The binding site on this target, a sulfurtransferase TusA family protein from Endobacter medicaginis, posed a problem of mixed chemistry. Charged Arg and polar Thr, Asn and Gln side chains lay among nonpolar ones on a largely helical surface, so an antibody Fv had to bury hydrophobic groups while accommodating their polar neighbors. Every structure and every effect on binding described here came from computation, not experiment.

The target sequence was: MQRMDPLLDLTAERCPMTFVRVRLALDSLPAPATLHVRLRDPQAVGNVTRSATALGCTVSAAAPRDDGDAVLTIRKPISSRQTG

The starting Fv was: VH: EVKLHQSGAELVNPGASVKISCKAPGYNVAELLLEWVKQRPGHGLEWIGEIYPLYNVINYNEKFKDKATFTADTSSNTAYMQLSSLTSDDSAVYYCAKQAFKYWGQGTTVTVSS VL: DIELTQSPSSMYASLGERVTITCKASQDIMKLLNWFQQKPGKSPKTLIYHTSKLKDGVPSRFSGSGSGQDYSLIISSLEFEDMGIYYCLQLFDLPLTFGGGTKLELK

Modelled complex:
Amino acid sequence: MQRMDPLLDLTAERCPMTFVRVRLALDSLPAPATLHVRLRDPQAVGNVTRSATALGCTVSAAAPRDDGDAVLTIRKPISSRQTG
Amino acid sequence: EVKLHQSGAELVNPGASVKISCKAPGYNVAELLLEWVKQRPGHGLEWIGEIYPLYNVINYNEKFKDKATFTADTSSNTAYMQLSSLTSDDSAVYYCAKQAFKYWGQGTTVTVSS
Amino acid sequence: DIELTQSPSSMYASLGERVTITCKASQDIMKLLNWFQQKPGKSPKTLIYHTSKLKDGVPSRFSGSGSGQDYSLIISSLEFEDMGIYYCLQLFDLPLTFGGGTKLELK
Repeated sequence: MQRMDPLLDLTAERCPMTFVRVRLALDSLPAPATLHVRLRDPQAVGNVTRSATALGCTVSAAAPRDDGDAVLTIRKPISSRQTG
Repeated sequence: EVKLHQSGAELVNPGASVKISCKAPGYNVAELLLEWVKQRPGHGLEWIGEIYPLYNVINYNEKFKDKATFTADTSSNTAYMQLSSLTSDDSAVYYCAKQAFKYWGQGTTVTVSS
Repeated sequence: DIELTQSPSSMYASLGERVTITCKASQDIMKLLNWFQQKPGKSPKTLIYHTSKLKDGVPSRFSGSGSGQDYSLIISSLEFEDMGIYYCLQLFDLPLTFGGGTKLELK
């Protein structure tokens, strides 16, 4: 692995708990940061993408999975750790 | 400016199908989670479902799973919603949206004639 | 399905009034709630996302608050251009669901 960015494996989780776990992981990271999230449930892919976007993060396409799992790359912006 | 552009109004016969397009200039449609919404007078707004083409993810509202079909064409950079077996209940304005509904298309009016 | 109940369903208000519109969810939605304005013949316009984050270009007289099941949209000083229908939307769980709307009319 060329990077030390954390990977959160949520393939055993389903909506809405997947978002709860992503939120906790993002809160524990400094800003800026990158979090990779592995998901199996198609509803969770939609939920995590929408929820992370609503939090002000950027969700970008990671490489598609051979096994059908999705890996989302969530980028926490510089200002996210400072709430007004 | 970030806008979604939808295809124009449709007047269609009962029992037919219609295909509504949604474009996001400046974005690769395959990398977007796109939402589809129905609005009828007196019935408010209803979420039809969503498509995330890169991950081959499609989530339908159960109410619409036999009515709507989502596709995306990467060569034309266009997302589509097809509505089948049209009835008067399908007469509505249909919207696409992106980025957790921060941006909405202008809407496509579908009128099913009697 | 998560049900959103908006109150009031319609209201009249005067220019300069403080207007409050509420949205109550049938369960905790963890602040994943958007507010939209829709004027006749137009598409919805997003005002607020994630309960309280003002979308760029939306006047600062709009604000949102809430947590758990209870959310509010506030217009601090009503202007004529604020007439229309206001909707909430929960983004917490599928199917995504909208509130029934609040029609805001000039008194």

Heavy- and light-chain residues carry the prefixes H: and L: and are numbered sequentially along each chain; residues without a prefix belong to the target. Each candidate was made from the running best and compared with it.

## Candidate 1: H:Asn59 and L:Asp93

Two mutations were made, H:Asn59 to Thr in CDR-H2 and L:Asp93 to Asn in CDR-L3, and the predicted outcome was essentially unchanged binding. H:Asn59 had hydrogen-bonded to the Pro42 backbone and packed against Gln43, whereas Thr only grazed Gln43. L:Asn93 gave up faint contacts with Cys15 and Pro16. These peripheral interactions appeared to contribute little, and the starting design remained the running best.

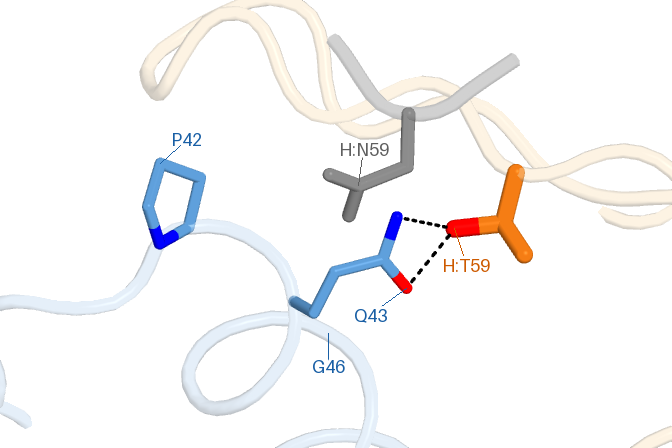
H:Asn59 to Thr is shown near Pro42, Gln43 and Gly46, with the old side chain gray, the new one orange and target residues blue. Here and below, any dashes link polar atoms that lie close in one sampled model; the description keeps to bonds found in a majority of the models.

## Candidate 2: H:Leu33

The modeled complex suggested that H:Leu33 to His, in CDR-H1, loosened binding. Both side chains lay against Gly46, Thr49 and Arg50, although H:Leu54 lost touch with Pro64. Burying a polar imidazole there probably cost more than burying Leu. The mutation was dropped.

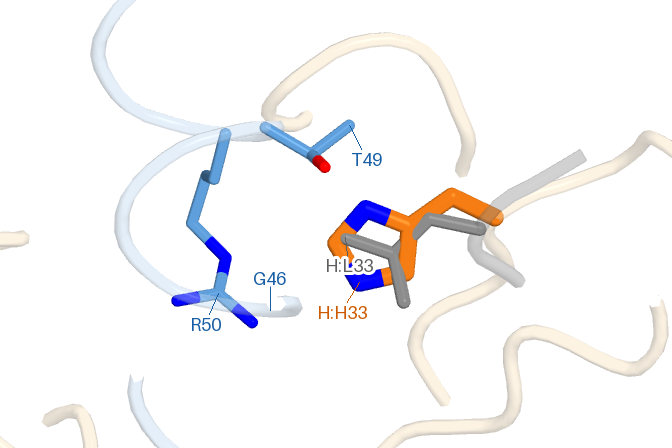
H:Leu33 to His is shown with Gly46, Thr49 and Arg50.

## Candidate 3: H:Tyr52

When H:Tyr52 to Ser was applied in CDR-H2, computed binding went down. The aromatic ring had covered Val45 and Thr49, while Ser scarcely reached Val45. The smaller residue presumably left this patch poorly packed, and Tyr was retained.

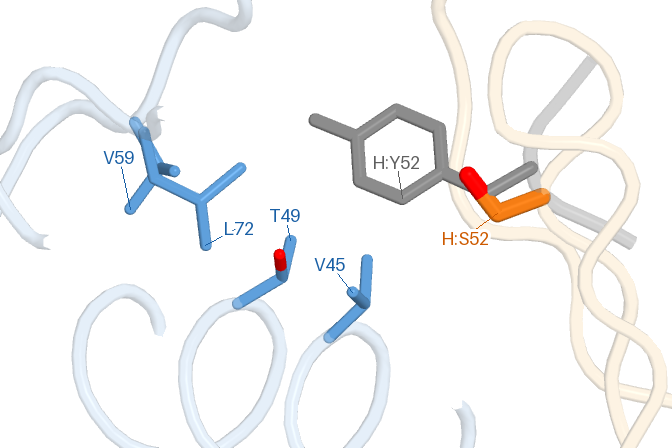
H:Tyr52 to Ser is shown with Val45, Thr49, Val59 and Leu72.

## Candidate 4: H:Glu31

The H:Glu31 to Ala variant was predicted to bind about as well as the running best. This CDR-H1 Glu had only brushed Ala61, and Ala made no lasting contact; H:Leu54 also slipped off Pro64. The charge seemed dispensable, but its removal offered no reason to keep the mutation.

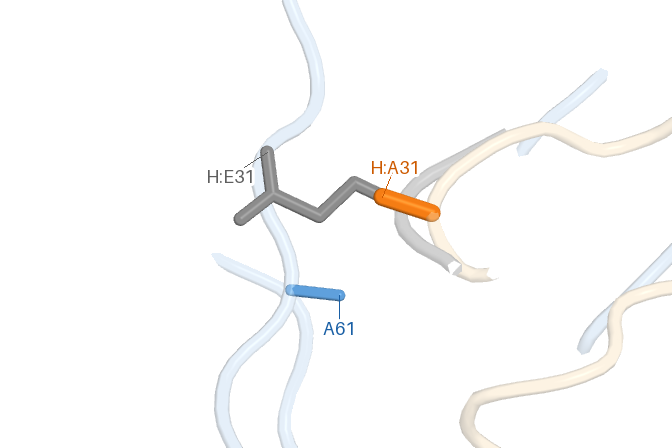
H:Glu31 to Ala is shown beside Ala61.

## Candidate 5: H:Leu33

The modeled grip of the H:Leu33 to Thr variant was far looser than before. Leu had spanned Gly46, Thr49 and Arg50, but with Thr the complex could not be placed reliably. A short, β-branched, partly polar residue was plausibly a poor cover for this stretch of helix. Leu stayed.

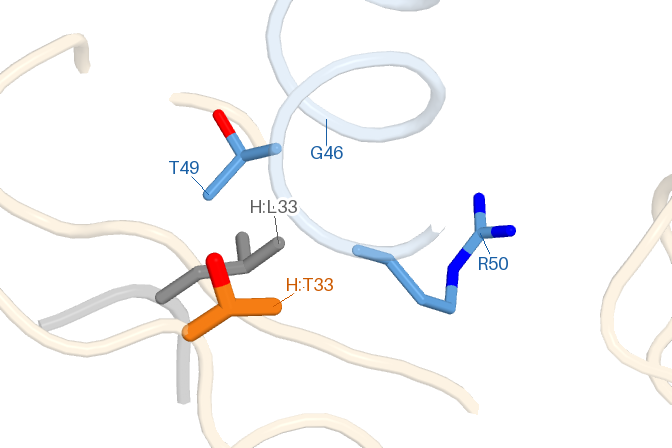
H:Leu33 to Thr is shown with Gly46, Thr49 and Arg50.

## Candidate 6: H:Glu35

H:Glu35 to Phe, in CDR-H1, favored binding in the model. Packing against Arg50 replaced a salt bridge to it. Because H:Glu50 had also paired with Arg50, a second carboxylate may have been worth less than an aromatic surface. Other contacts shifted too: H:Leu54 gained Ala63, L:Tyr49 gained Gly56 and L:Ser52 hydrogen-bonded to Gln82, while H:Leu33 left Gly46, H:Val57 left Val45 and H:Tyr55 lost its bond to the Val71 backbone. This candidate became the running best.

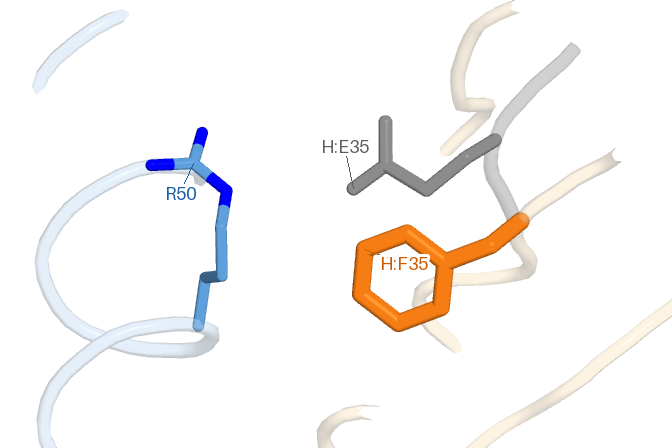
H:Glu35 to Phe is shown beside Arg50.

## Candidate 7: L:Leu32

In CDR-L1, L:Leu32 was changed to Ser, with no appreciable change in predicted binding. Leu had rested on Leu55 in the running best, and Ser made only glancing contact with Ala54. The position appeared tolerant of lost bulk, but the mutation was not carried forward.

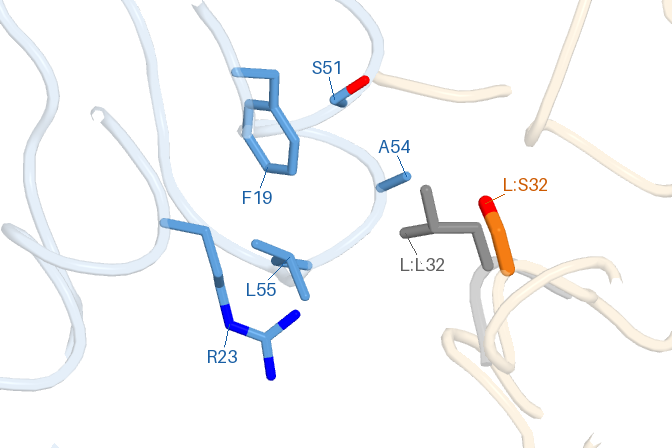
L:Leu32 to Ser is shown with Phe19, Arg23, Ser51, Ala54 and Leu55.

## Candidate 8: H:Leu33

Modeling suggested that H:Leu33 to Thr, now alongside H:Phe35, greatly loosened binding. Leu had packed on Thr49 and Arg50, and Thr again yielded no trustworthy binding arrangement. The neighboring Phe evidently did not compensate, so Leu was kept.

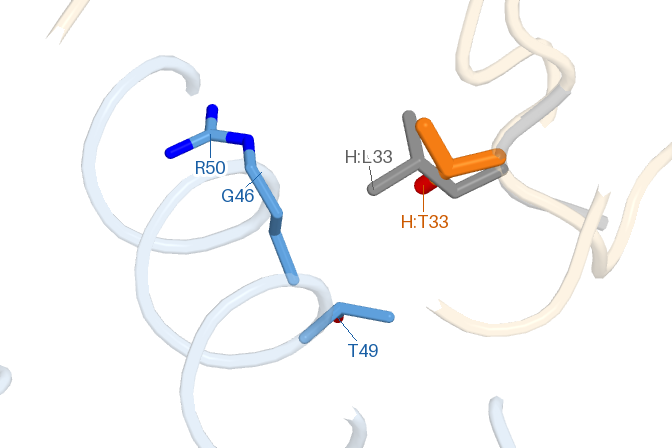
H:Leu33 to Thr is shown with Gly46, Thr49 and Arg50, with the variant laid onto the earlier design's pose.

## Candidate 9: H:Tyr52

With H:Tyr52 mutated to Trp, expected binding fell sharply. Tyr had fitted against Val45 and Thr49, whereas the Trp variant had no dependable docked structure. Taken with the Ser result, this suggested a space that Ser underfilled and an indole could not fit. The mutation was discarded.

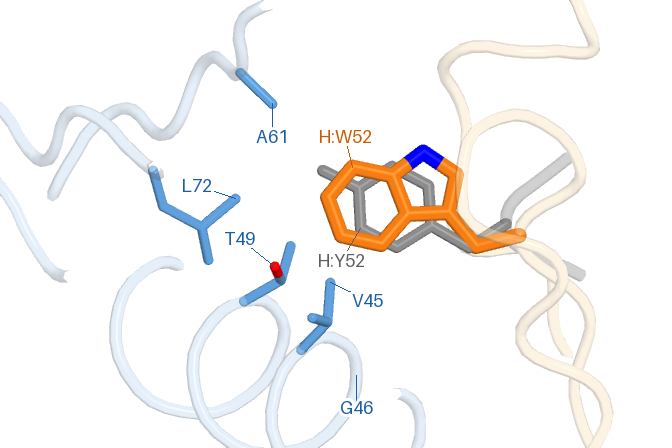
H:Tyr52 to Trp is shown with Val45, Gly46, Thr49, Ala61 and Leu72.

## Candidate 10: H:Gln99

The H:Gln99 to Glu variant, altered in CDR-H3, was predicted to bind more avidly than the running best. A marginal contact with Thr53 became firm packing, and H:Tyr52 gained a hydrogen bond to Thr49 and contact with Ala61. Gln and Glu are nearly the same shape, so the negative charge may have helped near this Arg-bearing helix, although no new salt bridge appeared. This candidate became the running best.

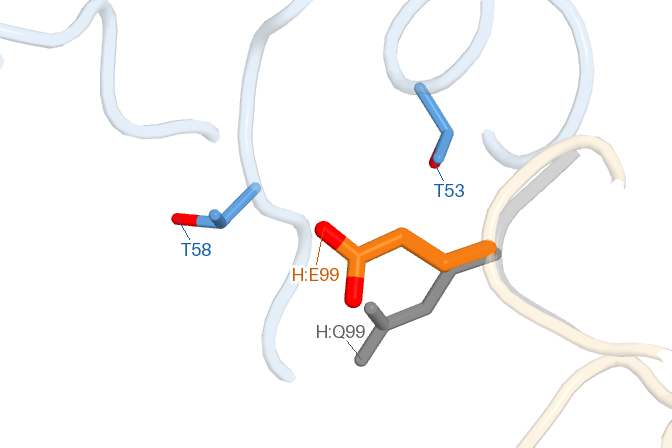
H:Gln99 to Glu is shown with Thr53 and Thr58.

## Candidate 11: L:His50

The L:His50 to Tyr variant, altered in CDR-L2, had a looser computed grip than before. Tyr kept the contact that His had made with Leu55 and added packing and a hydrogen bond to Arg23. In the heavy chain, contacts with Gly46, Val45 and the Val71 backbone returned, but H:Tyr52 lost its Thr49 bond and Ala61 contact, and H:Leu54 left Ala62. The local gain may have been outweighed by this distant rearrangement, and the running best stood.

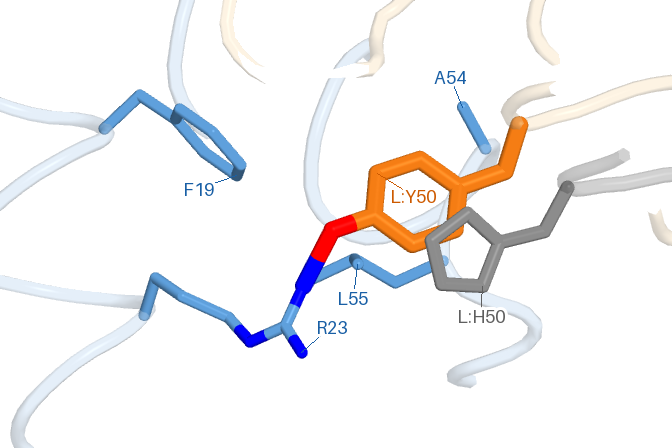
L:His50 to Tyr is shown with Phe19, Arg23, Ala54 and Leu55.

## Candidate 12: H:Tyr55 and L:Asp56

Together, H:Tyr55 to Glu in CDR-H2 and L:Asp56 to Gln in CDR-L2 strongly disfavored predicted binding. H:Tyr55 had packed against Val45, Ala61, Pro64, Ala70 and Leu72 and hydrogen-bonded to the Ala62 backbone. The variant docked differently, with Glu against Phe19 and bonded to Ser51, while L:Gln56 lost a faint contact with Arg81. A carboxylate would plausibly suit the original nonpolar patch poorly, but neither mutation was tested alone. Both were dropped.

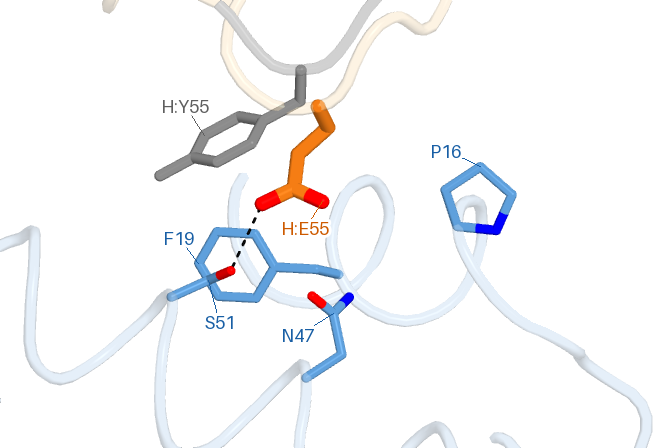
H:Tyr55 to Glu is shown with Pro16, Phe19, Asn47 and Ser51, with the old binder laid onto the new pose.

## Candidate 13: L:Ser52

The mutation L:Ser52 to Asp was made in CDR-L2, and predicted binding hardly changed. Ser had hydrogen-bonded to Gln82 and, through its backbone, to Thr83; Asp merely skimmed Gln82, while L:Leu32 picked up Ala54. Bonds to the target's probably mobile C-terminal tail seemed to be worth little. The running best was unchanged.

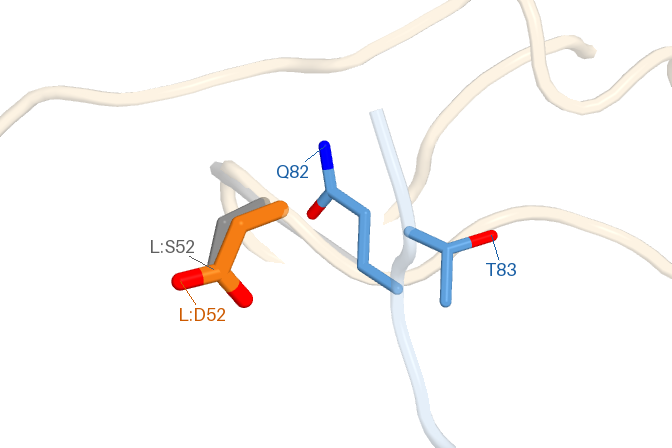
L:Ser52 to Asp is shown with Gln82 and Thr83.

## Candidate 14: H:Leu33 and L:Leu32

The model indicated that H:Leu33 to Phe combined with L:Leu32 to Phe left binding about the same. H:Phe33 kept Thr49 and traded Arg50 for Gly46, while L:Phe32 added Ser51 and Ala54 to the Phe19 and Leu55 contacts of Leu. H:Val57 gained Val45 and Gly46, but H:Tyr52 lost its Thr49 bond and Ala61 contact, and H:Leu54 left Ala62. Gains and losses may have canceled, and neither mutation was kept.

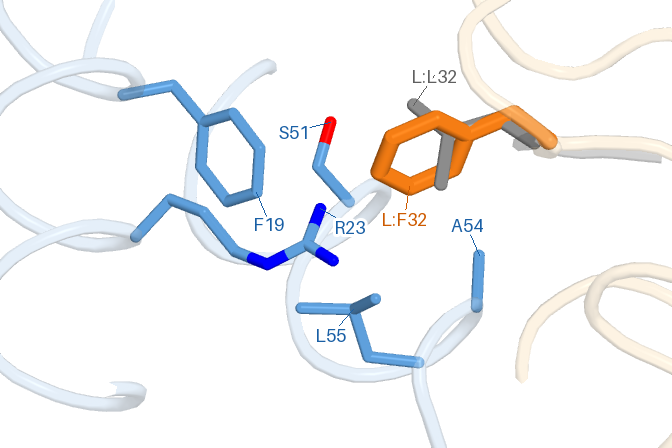
L:Leu32 to Phe is shown with Phe19, Arg23, Ser51, Ala54 and Leu55.

## Candidate 15: H:Tyr55 and L:His50

When H:Tyr55 to Ile and L:His50 to Tyr were applied together, computed binding went up. Of the broad H:Tyr55 footprint, Ile kept only Ala61. L:Tyr50 retained Leu55, added Ala54 and hydrogen-bonded to Arg23. H:Tyr52 gave up Val45 and its Thr49 bond but bonded to the Ala61 backbone, H:Leu33 traded Arg50 for Gly46, and H:Val57 regained Val45.

L:Tyr50 alone had lowered predicted binding on the same background, so adding H:Ile55 reversed that result. The smaller residue may have let both chains settle at once, although Ile was never tested by itself. Both mutations were carried forward.

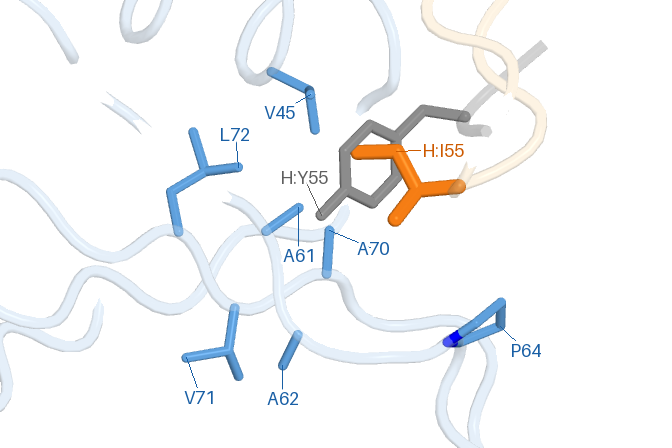
H:Tyr55 to Ile is shown with Val45, Ala61, Ala62, Pro64, Ala70, Val71 and Leu72.

## What the predictions favored

The best design overall was candidate 15, carrying H:Phe35, H:Ile55, H:Glu99 and L:Tyr50. Its interface was modeled with confidence, and its predicted binding was far better than that of the starting Fv.

Its sequence was: VH: EVKLHQSGAELVNPGASVKISCKAPGYNVAELLLFWVKQRPGHGLEWIGEIYPLINVINYNEKFKDKATFTADTSSNTAYMQLSSLTSDDSAVYYCAKEAFKYWGQGTTVTVSS VL: DIELTQSPSSMYASLGERVTITCKASQDIMKLLNWFQQKPGKSPKTLIYYTSKLKDGVPSRFSGSGSGQDYSLIISSLEFEDMGIYYCLQLFDLPLTFGGGTKLELK

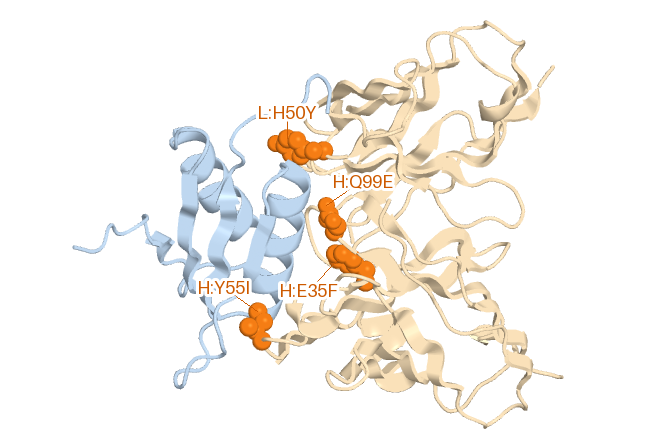
The whole final complex is shown with the target pale blue, the binder pale orange and side chains differing from the start as orange spheres.

The modeled interface centered on Arg50, which formed a salt bridge with H:Glu50 and was enclosed by H:Phe35, H:Ala100, L:Leu91 and L:Leu96. The predictions favored an aromatic ring over a second acid at H:35, and Glu over Gln at H:99, although H:Glu99 was not among the final design's firm contacts.

The most sensitive positions were H:33 and H:52. The first favored a sizable nonpolar side chain over Gly46 and Thr49: Leu, or possibly Phe, which was tolerated in a double mutant. The second favored Tyr. On the flanks, the predictions favored compact, nonpolar H:Ile55 against Ala61 together with L:Tyr50 reaching Arg23, while H:31, H:59, L:32, L:52 and L:93 appeared more forgiving.

The predictions argued against His or Thr at H:33, Ser or Trp at H:52, L:Tyr50 while H:Tyr55 remained and, less certainly, an acid at H:55. They favored a good fit across both chains over simply adding contacts at any one position.